Biochemist: A phenylalanine in a loop, next to an aspartate, marks this site on a TetR/AcrR family transcriptional regulator from Maritalea.

The target sequence is MNIDALDKLDGKQRALFAAFQLFLQHGVDGTSIDEVVKVAAISRGGLYHHFASKDELYDAVLELYFLRGYSEFDLAVFDSLPFEAQKTTLTSAISSMFVDVTHRYGVDKARYFALYFDSLSRSEKFRRAVQKFYANVLAALENSAPSKQDAITFMRLVEGEIYFSTIYERTPDFTSLNPSED

The starting minibinder, 94 residues long, is SKEVQKEKEELIDKAEKIVKENPDEFDDDIKEKVKEAKKMIKSSSSGGSKDKKKALLEIFVELISKLRNSKNPVTKELLELLKIILYKIIFYKP

Computed backbone of the complex, before any changes:
Amino acid sequence: MNIDALDKLDGKQRALFAAFQLFLQHGVDGTSIDEVVKVAAISRGGLYHHFASKDELYDAVLELYFLRGYSEFDLAVFDSLPFEAQKTTLTSAISSMFVDVTHRYGVDKARYFALYFDSLSRSEKFRRAVQKFYANVLAALENSAPSKQDAITFMRLVEGEIYFSTIYERTPDFTSLNPSED
Amino acid sequence: SKEVQKEKEELIDKAEKIVKENPDEFDDDIKEKVKEAKKMIKSSSSGGSKDKKKALLEIFVELISKLRNSKNPVTKELLELLKIILYKIIFYKP
């Protein structure tokens, strides 16, 4: 969903989308409730009906735009795959996730990660949810990989490619992680 | 969710169209796997078992693995669609 689809959302959804966009543009501390209300085209009373504070709104933004994918990830099915299929699944899904985030929400990848990392330091709840997701995915890889080190190395290489592809403003290239498929 | 299921159905229809319109670019194995994936996606509109979802993901993994190194623009377009569908399968619980 982008800003042009805002009129198809209810008031709560409009507040969340507006806050997300403003947090990306100005940071959490640089965004006021008044700005959110204005961009969402709702009343201040309407906002406070759904969110008692800016902190509550912020937590809901993190839940919807960062954590929902983690909470909906089908870990049980993923764990059941052989290691080579797990690797293809992760690299393919990560590639599509960044395409989806940037096109669906009109979001710059570097700004998305700036908010993501700011939120890791700002919110213990968010940090723990991210840590839990990564621990679960690593454990699934370790169950299937030839060694625990192979699983760890693969995850580190995936994250390294995400990091550098963001720096160089390019699509992640996971070819070196899946060089030969037999 | 209903919206994600509709998106998957629309995307697999688009993928099948690419395969059908470019018969010289895709062998019979790719064509049959896309057709099978379409059947499985459309039959799972009410949700699916772990075994059924695993089988579907394995079809997508096989397709992606076979196509990932091609530099052909048509193949790259199909590959992009397959990755999006795979993402929607693994990141959305029934």
């Amino acid at each position: 969903m982008n800003i042009d689809a805002l009129d198809k959302l209810d008031g709560k959804q409009r507040a969340l989308f507006a806050a997300f966009q403003l947090f990306l543009q100005h940071g959490v501390d640089g965004t006021s409730i008044d700005e959110v209300v204005k961009v969402a085209a709702i009343s201040r009373g309407g906002l406070y009906h759904h969110f008692a504070s800016k902190d509550e709104l912020y937590d809901a933004v993190l839940e919807l735009y960062f954590l929902r994918g983690y909470s909906e990830f089908d870990l049980a099915v993923f764990d059941s795959l052989p290691f080579e299929a797990q690797k293809t699944t992760l690299t393919s899904a990560i590639s599509s996730m960044f395409v989806d985030v940037t096109h669906r929400y009109g979001v710059d990848k570097a700004r998305y990660f700036a908010l993501y990392f700011d939120s890791l330091s700002r919110s213990e709840k968010f940090r723990r949810a991210v840590q839990k997701f990564y621990a679960n995915v690593l454990a699934a890889l370790e169950n299937s990989a030839p060694s625990k080190q192979d699983a760890i190395t693969f995850m580190r290489l995936v994250e390294g490619e995400i990091y550098f592809s963001t720096i160089y403003e390019r699509t992640p290239d996971f070819t070196s992680l899946n060089p030969s498929e037999d | 969710s209903k919206e994600v299921q509709k998106e998957k159905e629309e995307l697999i229809d688009k993928a099948e169209k690419i395969v059908k319109e470019n018969p010289d670019e895709f062998d019979d194995d790719i064509k049959e796997k896309v057709k099978e994936a379409k059947k499985m996606i459309k039959s799972s509109s009410s949700g699916g078992s772990k075994d059924k979802k695993k089988a579907l993901l394995e079809i997508f993994v096989e397709l992606i693995s076979k196509l990932r190194n091609s530099k052909n623009p048509v193949t790259k377009e199909l590959l992009e669609l397959l990755k999006i569908i795979l993402y929607k399968i693994i990141f959305y619980k029934p």

How do they meet?

Structural biologist: All structures and outcomes here are computed predictions, untested by experiment. The binder's fourth helix lies against that phenylalanine, target Phe73, and the helix carrying target Ser92 and Ser96. Its third helix runs past target Val77, Ser80 and Thr88.

Biochemist: The first design edits the binder with K53I and I64N. Lys53 forms a salt bridge with target Asp74 and leans on Val77, while Ile64 rests against target Thr88. What happens?

Structural biologist: It ranks far worse, and the binder has no reliable predicted placement. Losing a charge pair and making a hydrophobic contact polar could both matter, but there are no contacts to read.

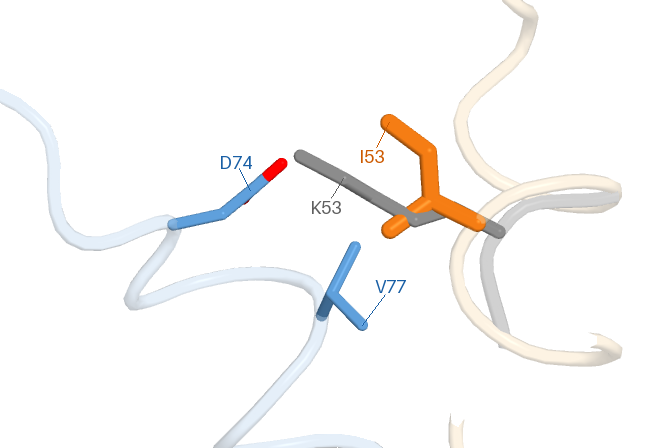
Binder edit K53I near target Asp74 and Val77, with the old side chain gray, the new one orange and target residues blue. Here and below, any dashes link polar atoms that lie close in one sampled model; the text counts only contacts that most of the models share.

Biochemist: What about Y92W with K93L? Both are in the binder's terminal loop, where Tyr92 grazes target Glu72 and Lys93 lies against it.

Structural biologist: The modelled interface deteriorates. Trp92 still only grazes Glu72, Leu93 skims target Gly69 and Glu72, and binder Phe91 loses target Phe133. Leucine may suit this acidic neighbour less than lysine, though either edit could be responsible.

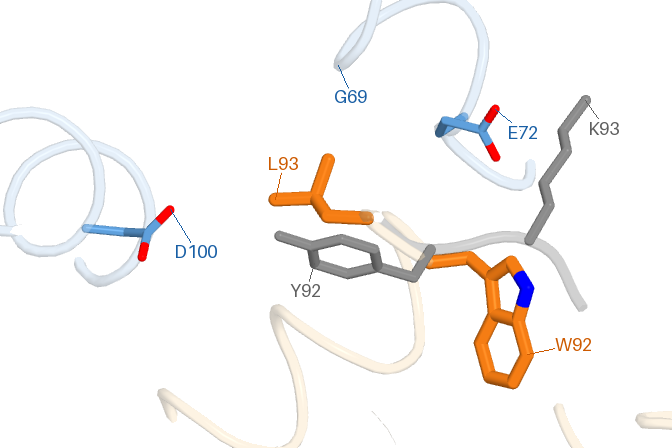
K93L and Y92W near target Gly69, Glu72 and Asp100, with the old binder laid onto the new pose.

Biochemist: And R68Q? Binder Arg68, on the third helix, hydrogen-bonds to target Thr88, contacts Asn178 and forms a salt bridge with Glu181.

Structural biologist: It ranks about the same. Gln68 merely brushes target Thr175 and Asn178, so the arginine's polar contacts seem to add little, perhaps because water competes for them.

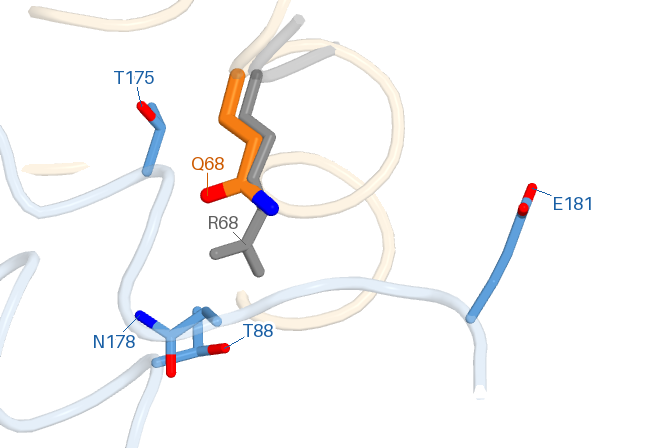
R68Q with target Thr88, Thr175, Asn178 and Glu181.

Biochemist: How does K93R fare, replacing the lysine against target Glu72?

Structural biologist: Predicted binding is essentially unchanged. Arg93 keeps that contact, as one might expect of another long, positive side chain.

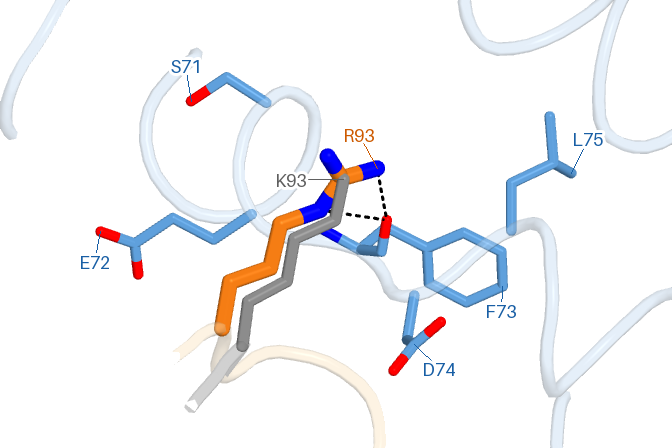
K93R beside target residues Ser71 through Leu75.

Biochemist: Take I90M with K93Y. Lys93 has its Glu72 contact, and Ile90, on the fourth helix, nestles among target Phe73, Asp74, Phe78 and Thr89, with a backbone-to-backbone hydrogen bond to Asp74.

Structural biologist: That design is predicted to bind far more weakly. Met90 loses Phe78 and the hydrogen bond, and Tyr93 hardly reaches Glu72. Branched isoleucine may fit this hollow better than flexible methionine, but the tyrosine could share the blame.

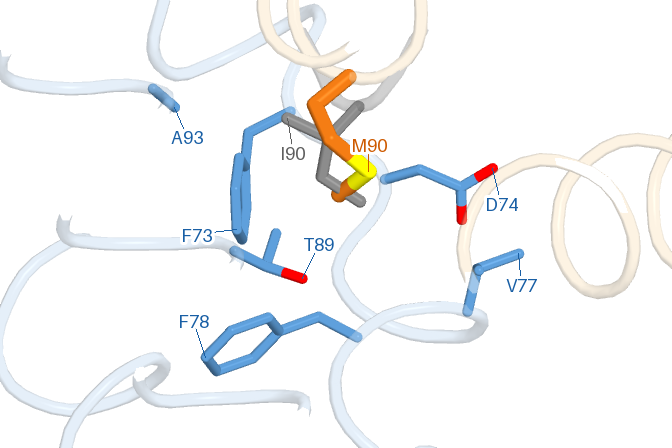
I90M among target Phe73, Asp74, Val77, Phe78, Thr89 and Ala93.

Biochemist: What of N69Q and K83T? Binder Asn69, in a loop, skims target Thr175 and Pro179. Lys83, on the fourth helix, contacts target Ser92 and has a backbone hydrogen bond with Ser96.

Structural biologist: It ranks worse. Gln69 grazes target Ser180, and Thr83 keeps Ser92 but loses the Ser96 bond. Binder Leu57 gains target Leu81. The shorter threonine may cover the target helix less well, though its effect is not isolated.

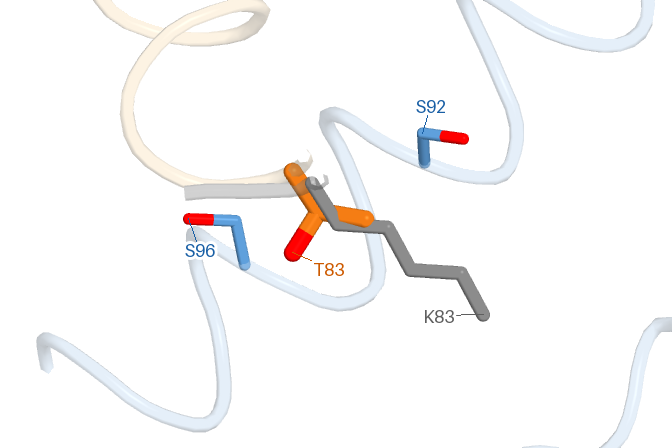
K83T with target Ser92 and Ser96.

Biochemist: Now K54A with Y87I. Lys54 contacts target Ser80 and hydrogen-bonds to its backbone, while Tyr87 covers target Ala93, Ser96 and Met97.

Structural biologist: Predicted binding weakens. Ala54 loses the hydrogen bond, and Ile87 trades Met97 for Ser92. Binder Lys83 and Ile84 lose their bonds to Ser96, although the third helix gains contacts with target Ala76, Leu81 and Pro82. Shrinking both side chains may shift how the binder sits.

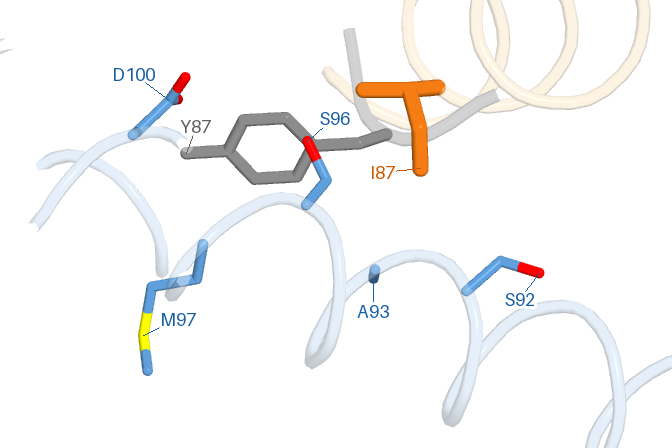
Y87I with target Ser92, Ala93, Ser96, Met97 and Asp100.

Biochemist: What does K53A do, at the lysine that meets target Asp74 and Val77?

Structural biologist: The ranking holds roughly level. Ala53 only brushes those residues, so the salt bridge looks dispensable. The earlier collapse therefore more likely reflects Asn64, isoleucine in particular at 53, or their combination.

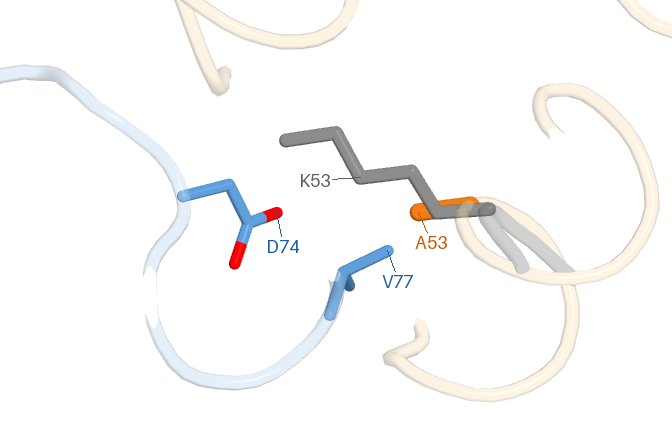
K53A with target Asp74 and Val77.

Biochemist: And E58L? Glu58, on the third helix, lightly touches target Leu81 and Pro82.

Structural biologist: The modelled interface improves, and this becomes the current lead. Leu58 settles against Leu81, and binder Lys50 gains target Ala76. Leucine probably covers this nonpolar patch without the cost of pulling a carboxylate out of water.

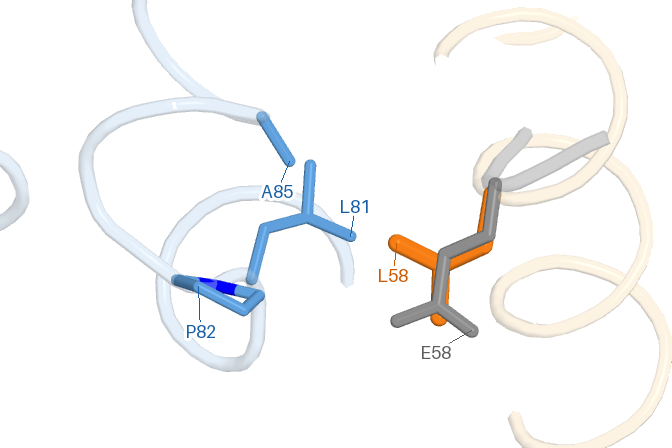
E58L with target Leu81, Pro82 and Ala85.

Biochemist: With Leu58 in place, what about R68Q? Here the binder's arginine hydrogen-bonds to target Thr88 and contacts Asn178.

Structural biologist: There is little change in rank. Gln68 hydrogen-bonds to the Asn178 backbone instead, so one polar contact may stand in for another.

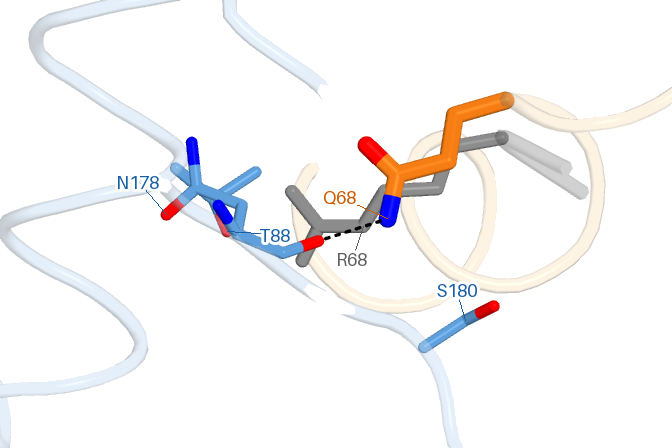
R68Q with target Thr88, Asn178 and Ser180.

Biochemist: Consider K54R and I64Y, at the lysine bonded to target Ser80's backbone and the isoleucine against target Thr88.

Structural biologist: This ranks worse than the current lead. Arg54 keeps the backbone bond and also bonds to the Ser80 side chain. Tyr64 still meets Thr88, but binder Arg68 swaps its Thr88 hydrogen bond for one to the Asn178 backbone. The ring may crowd that spot, though the contacts give no clear cause.

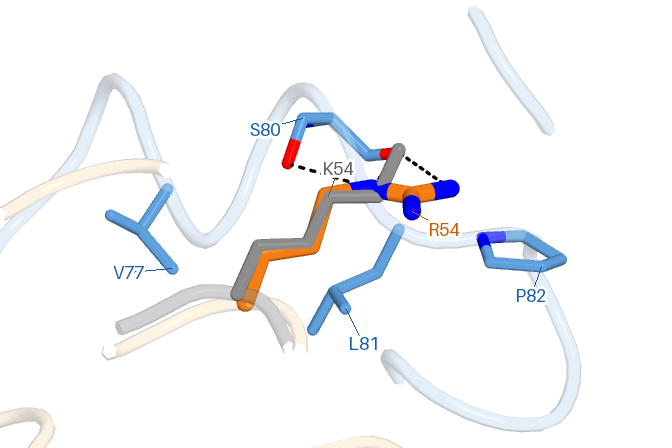
K54R with target Val77, Ser80, Leu81 and Pro82.

Biochemist: How about K50T? Lys50, early in the third helix, lies against target Ala76 and Val77.

Structural biologist: Predicted affinity stays about level. Thr50 keeps only Val77, while binder Ile90 gains contact with target Val77 and Phe78. A long, charged side chain seems unnecessary at 50.

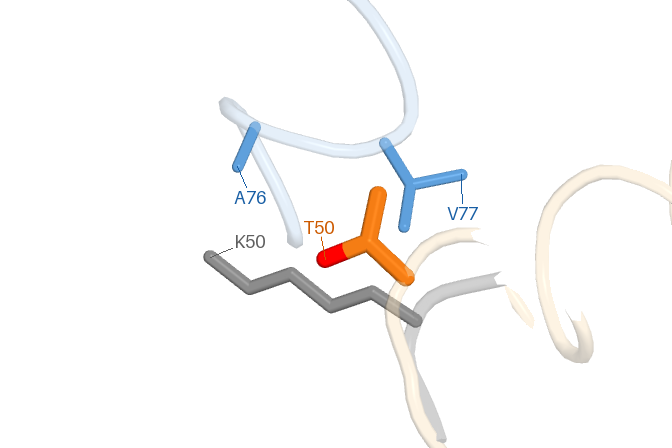
K50T with target Ala76 and Val77.

Biochemist: What about S65T with I84S? Ser65, on the third helix, grazes target Thr88, and Ile84, on the fourth, has a backbone hydrogen bond with target Ser96.

Structural biologist: The design is predicted to bind more tightly and becomes the current lead. Thr65 and Ser84 make only glancing contact, and binder positions 83 and 84 both lose their Ser96 bonds, which suggests those bonds are not essential. Elsewhere, binder Ile90 meets target Phe78, binder Tyr92 meets target Arg68, and the binder's own Arg68 bonds to the target Asn178 backbone. The binder may seat slightly differently, but neither edit can be credited alone.

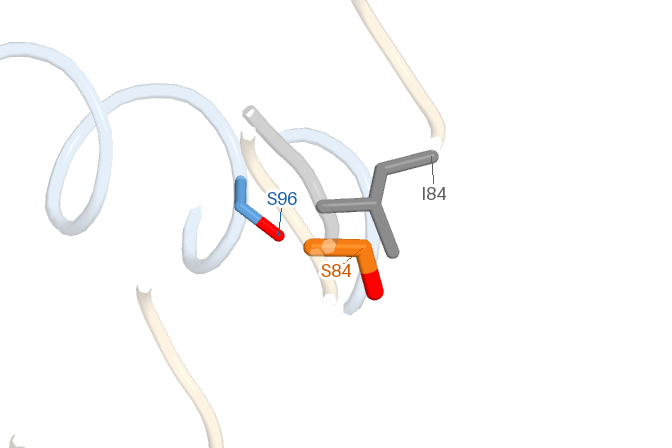
I84S beside target Ser96.

Biochemist: Building on that, what does L63M do? Leu63 is on the third helix and has no lasting target contact.

Structural biologist: It ranks much the same. Met63 also stays clear of the target, which probably explains why.

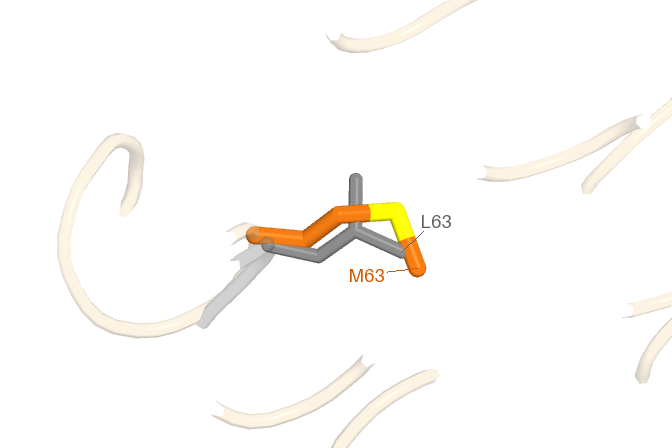
L63M, with no target residue close enough to draw.

Biochemist: And K50T together with R68Q? Lys50 now touches target Val77, while binder Arg68 hydrogen-bonds to target Thr88 and the Asn178 backbone.

Structural biologist: The modelled interface is about as good as before. Thr50 keeps Val77, and Gln68 only skims target Asn178, Pro179 and Ser180. Both positions again appear tolerant.

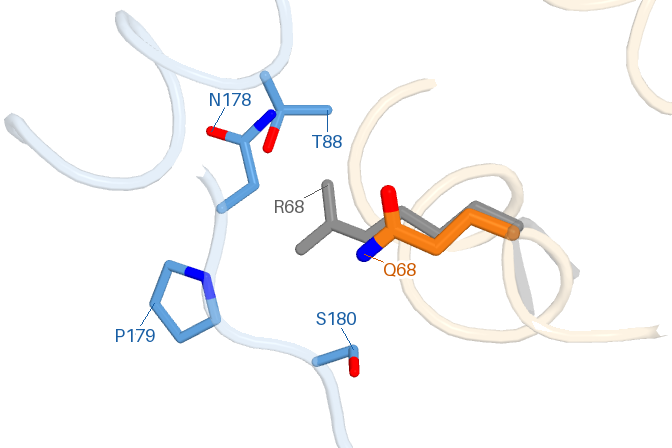
R68Q with target Thr88, Asn178, Pro179 and Ser180.

Biochemist: What if K50T, at the Val77 contact, comes with T75V? Binder Thr75, on the fourth helix, has no steady partner on the target.

Structural biologist: Predicted binding hardly moves. Thr50 holds Val77 and Val75 stays out of contact, so the target probably sees little difference.

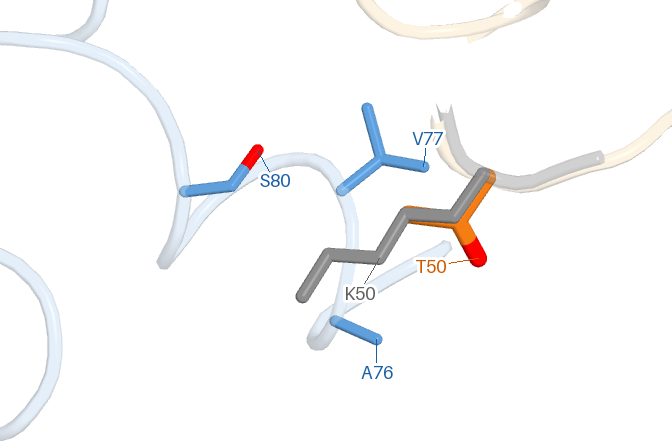
K50T with target Ala76, Val77 and Ser80.

Biochemist: Then R68Q with V74I? The arginine has its bonds to target Thr88 and Asn178, and binder Val74, on the fourth helix, is off the interface.

Structural biologist: It ranks alongside the current lead. Gln68 brushes target Asn178 and Pro179, and Ile74 finds no partner. Losing those hydrogen bonds seems to cost little.

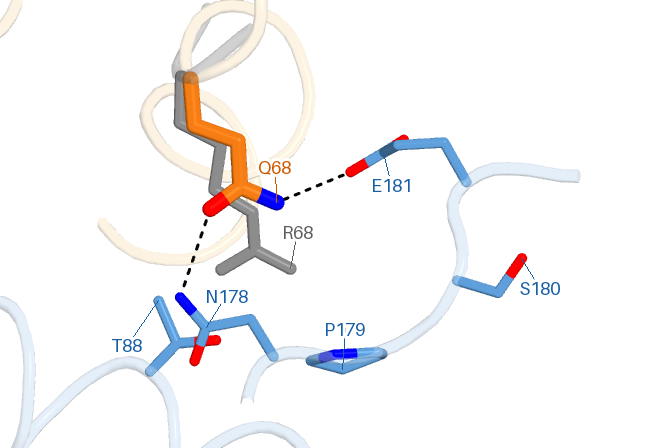
R68Q with target Thr88 and residues Asn178 through Glu181.

Biochemist: And K8I with K50T? Lys8, on the first helix, makes no steady target contact, while Lys50 rests on target Val77.

Structural biologist: The ranking shows no real change. Ile8 remains off the interface and Thr50 keeps Val77, so the contact surface is largely preserved.

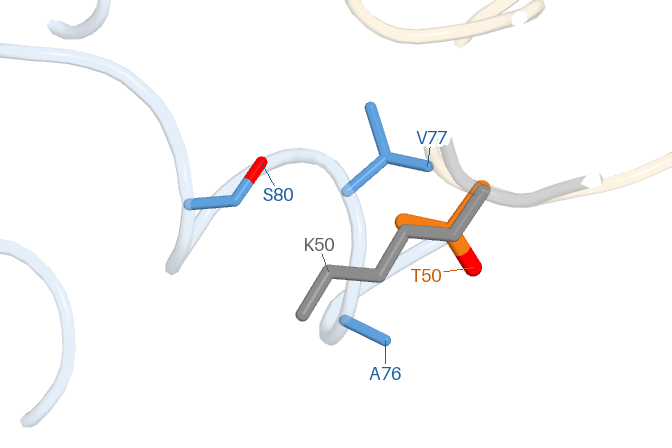
K50T beside target Ala76, Val77 and Ser80.

Biochemist: Which design comes out best overall?

Structural biologist: The one carrying E58L, S65T and I84S. It ranks better than the start and has a confidently predicted interface.

Its sequence is SKEVQKEKEELIDKAEKIVKENPDEFDDDIKEKVKEAKKMIKSSSSGGSKDKKKALLLIFVELITKLRNSKNPVTKELLELLKSILYKIIFYKP

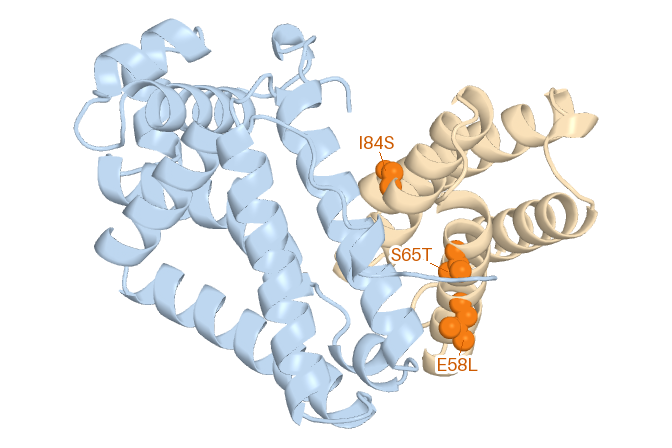
The final complex, with the target pale blue, the binder pale orange and side chains that differ from the start as orange spheres.

Biochemist: So what does this target want from a binder?

Structural biologist: The predictions favor a hydrophobic centre on the fourth helix. Binder Ile90 fits against target Phe73, Phe78 and Thr89, with its backbone bonded to Asp74. Binder Tyr87 covers target Ala93 and Met97. Leu86 against target Thr89 and Phe91 against target Phe73 and Phe133 complete that surface, though neither is varied.

On the third helix, they favor leucine at 58 against target Leu81, the clearest single gain, beside binder Val61 and Ile64 near target Thr88. Thr65 and Ser84 are favored as a pair. Around the edges, keep the lysines at binder 54 and 83, and a long, positive side chain at 93 for target Glu72. Binder positions 50, 53 and 68 each accept a shorter, neutral residue, so their charges seem optional.

Treat with caution methionine at 90, isoleucine at 87 or 53, asparagine or tyrosine at 64, tryptophan at 92, and leucine or tyrosine at 93. Each appears only in a paired edit that ranks worse, so its own cost is uncertain. Overall, the predictions favor covering the target's nonpolar patches snugly over collecting polar contacts at the rim.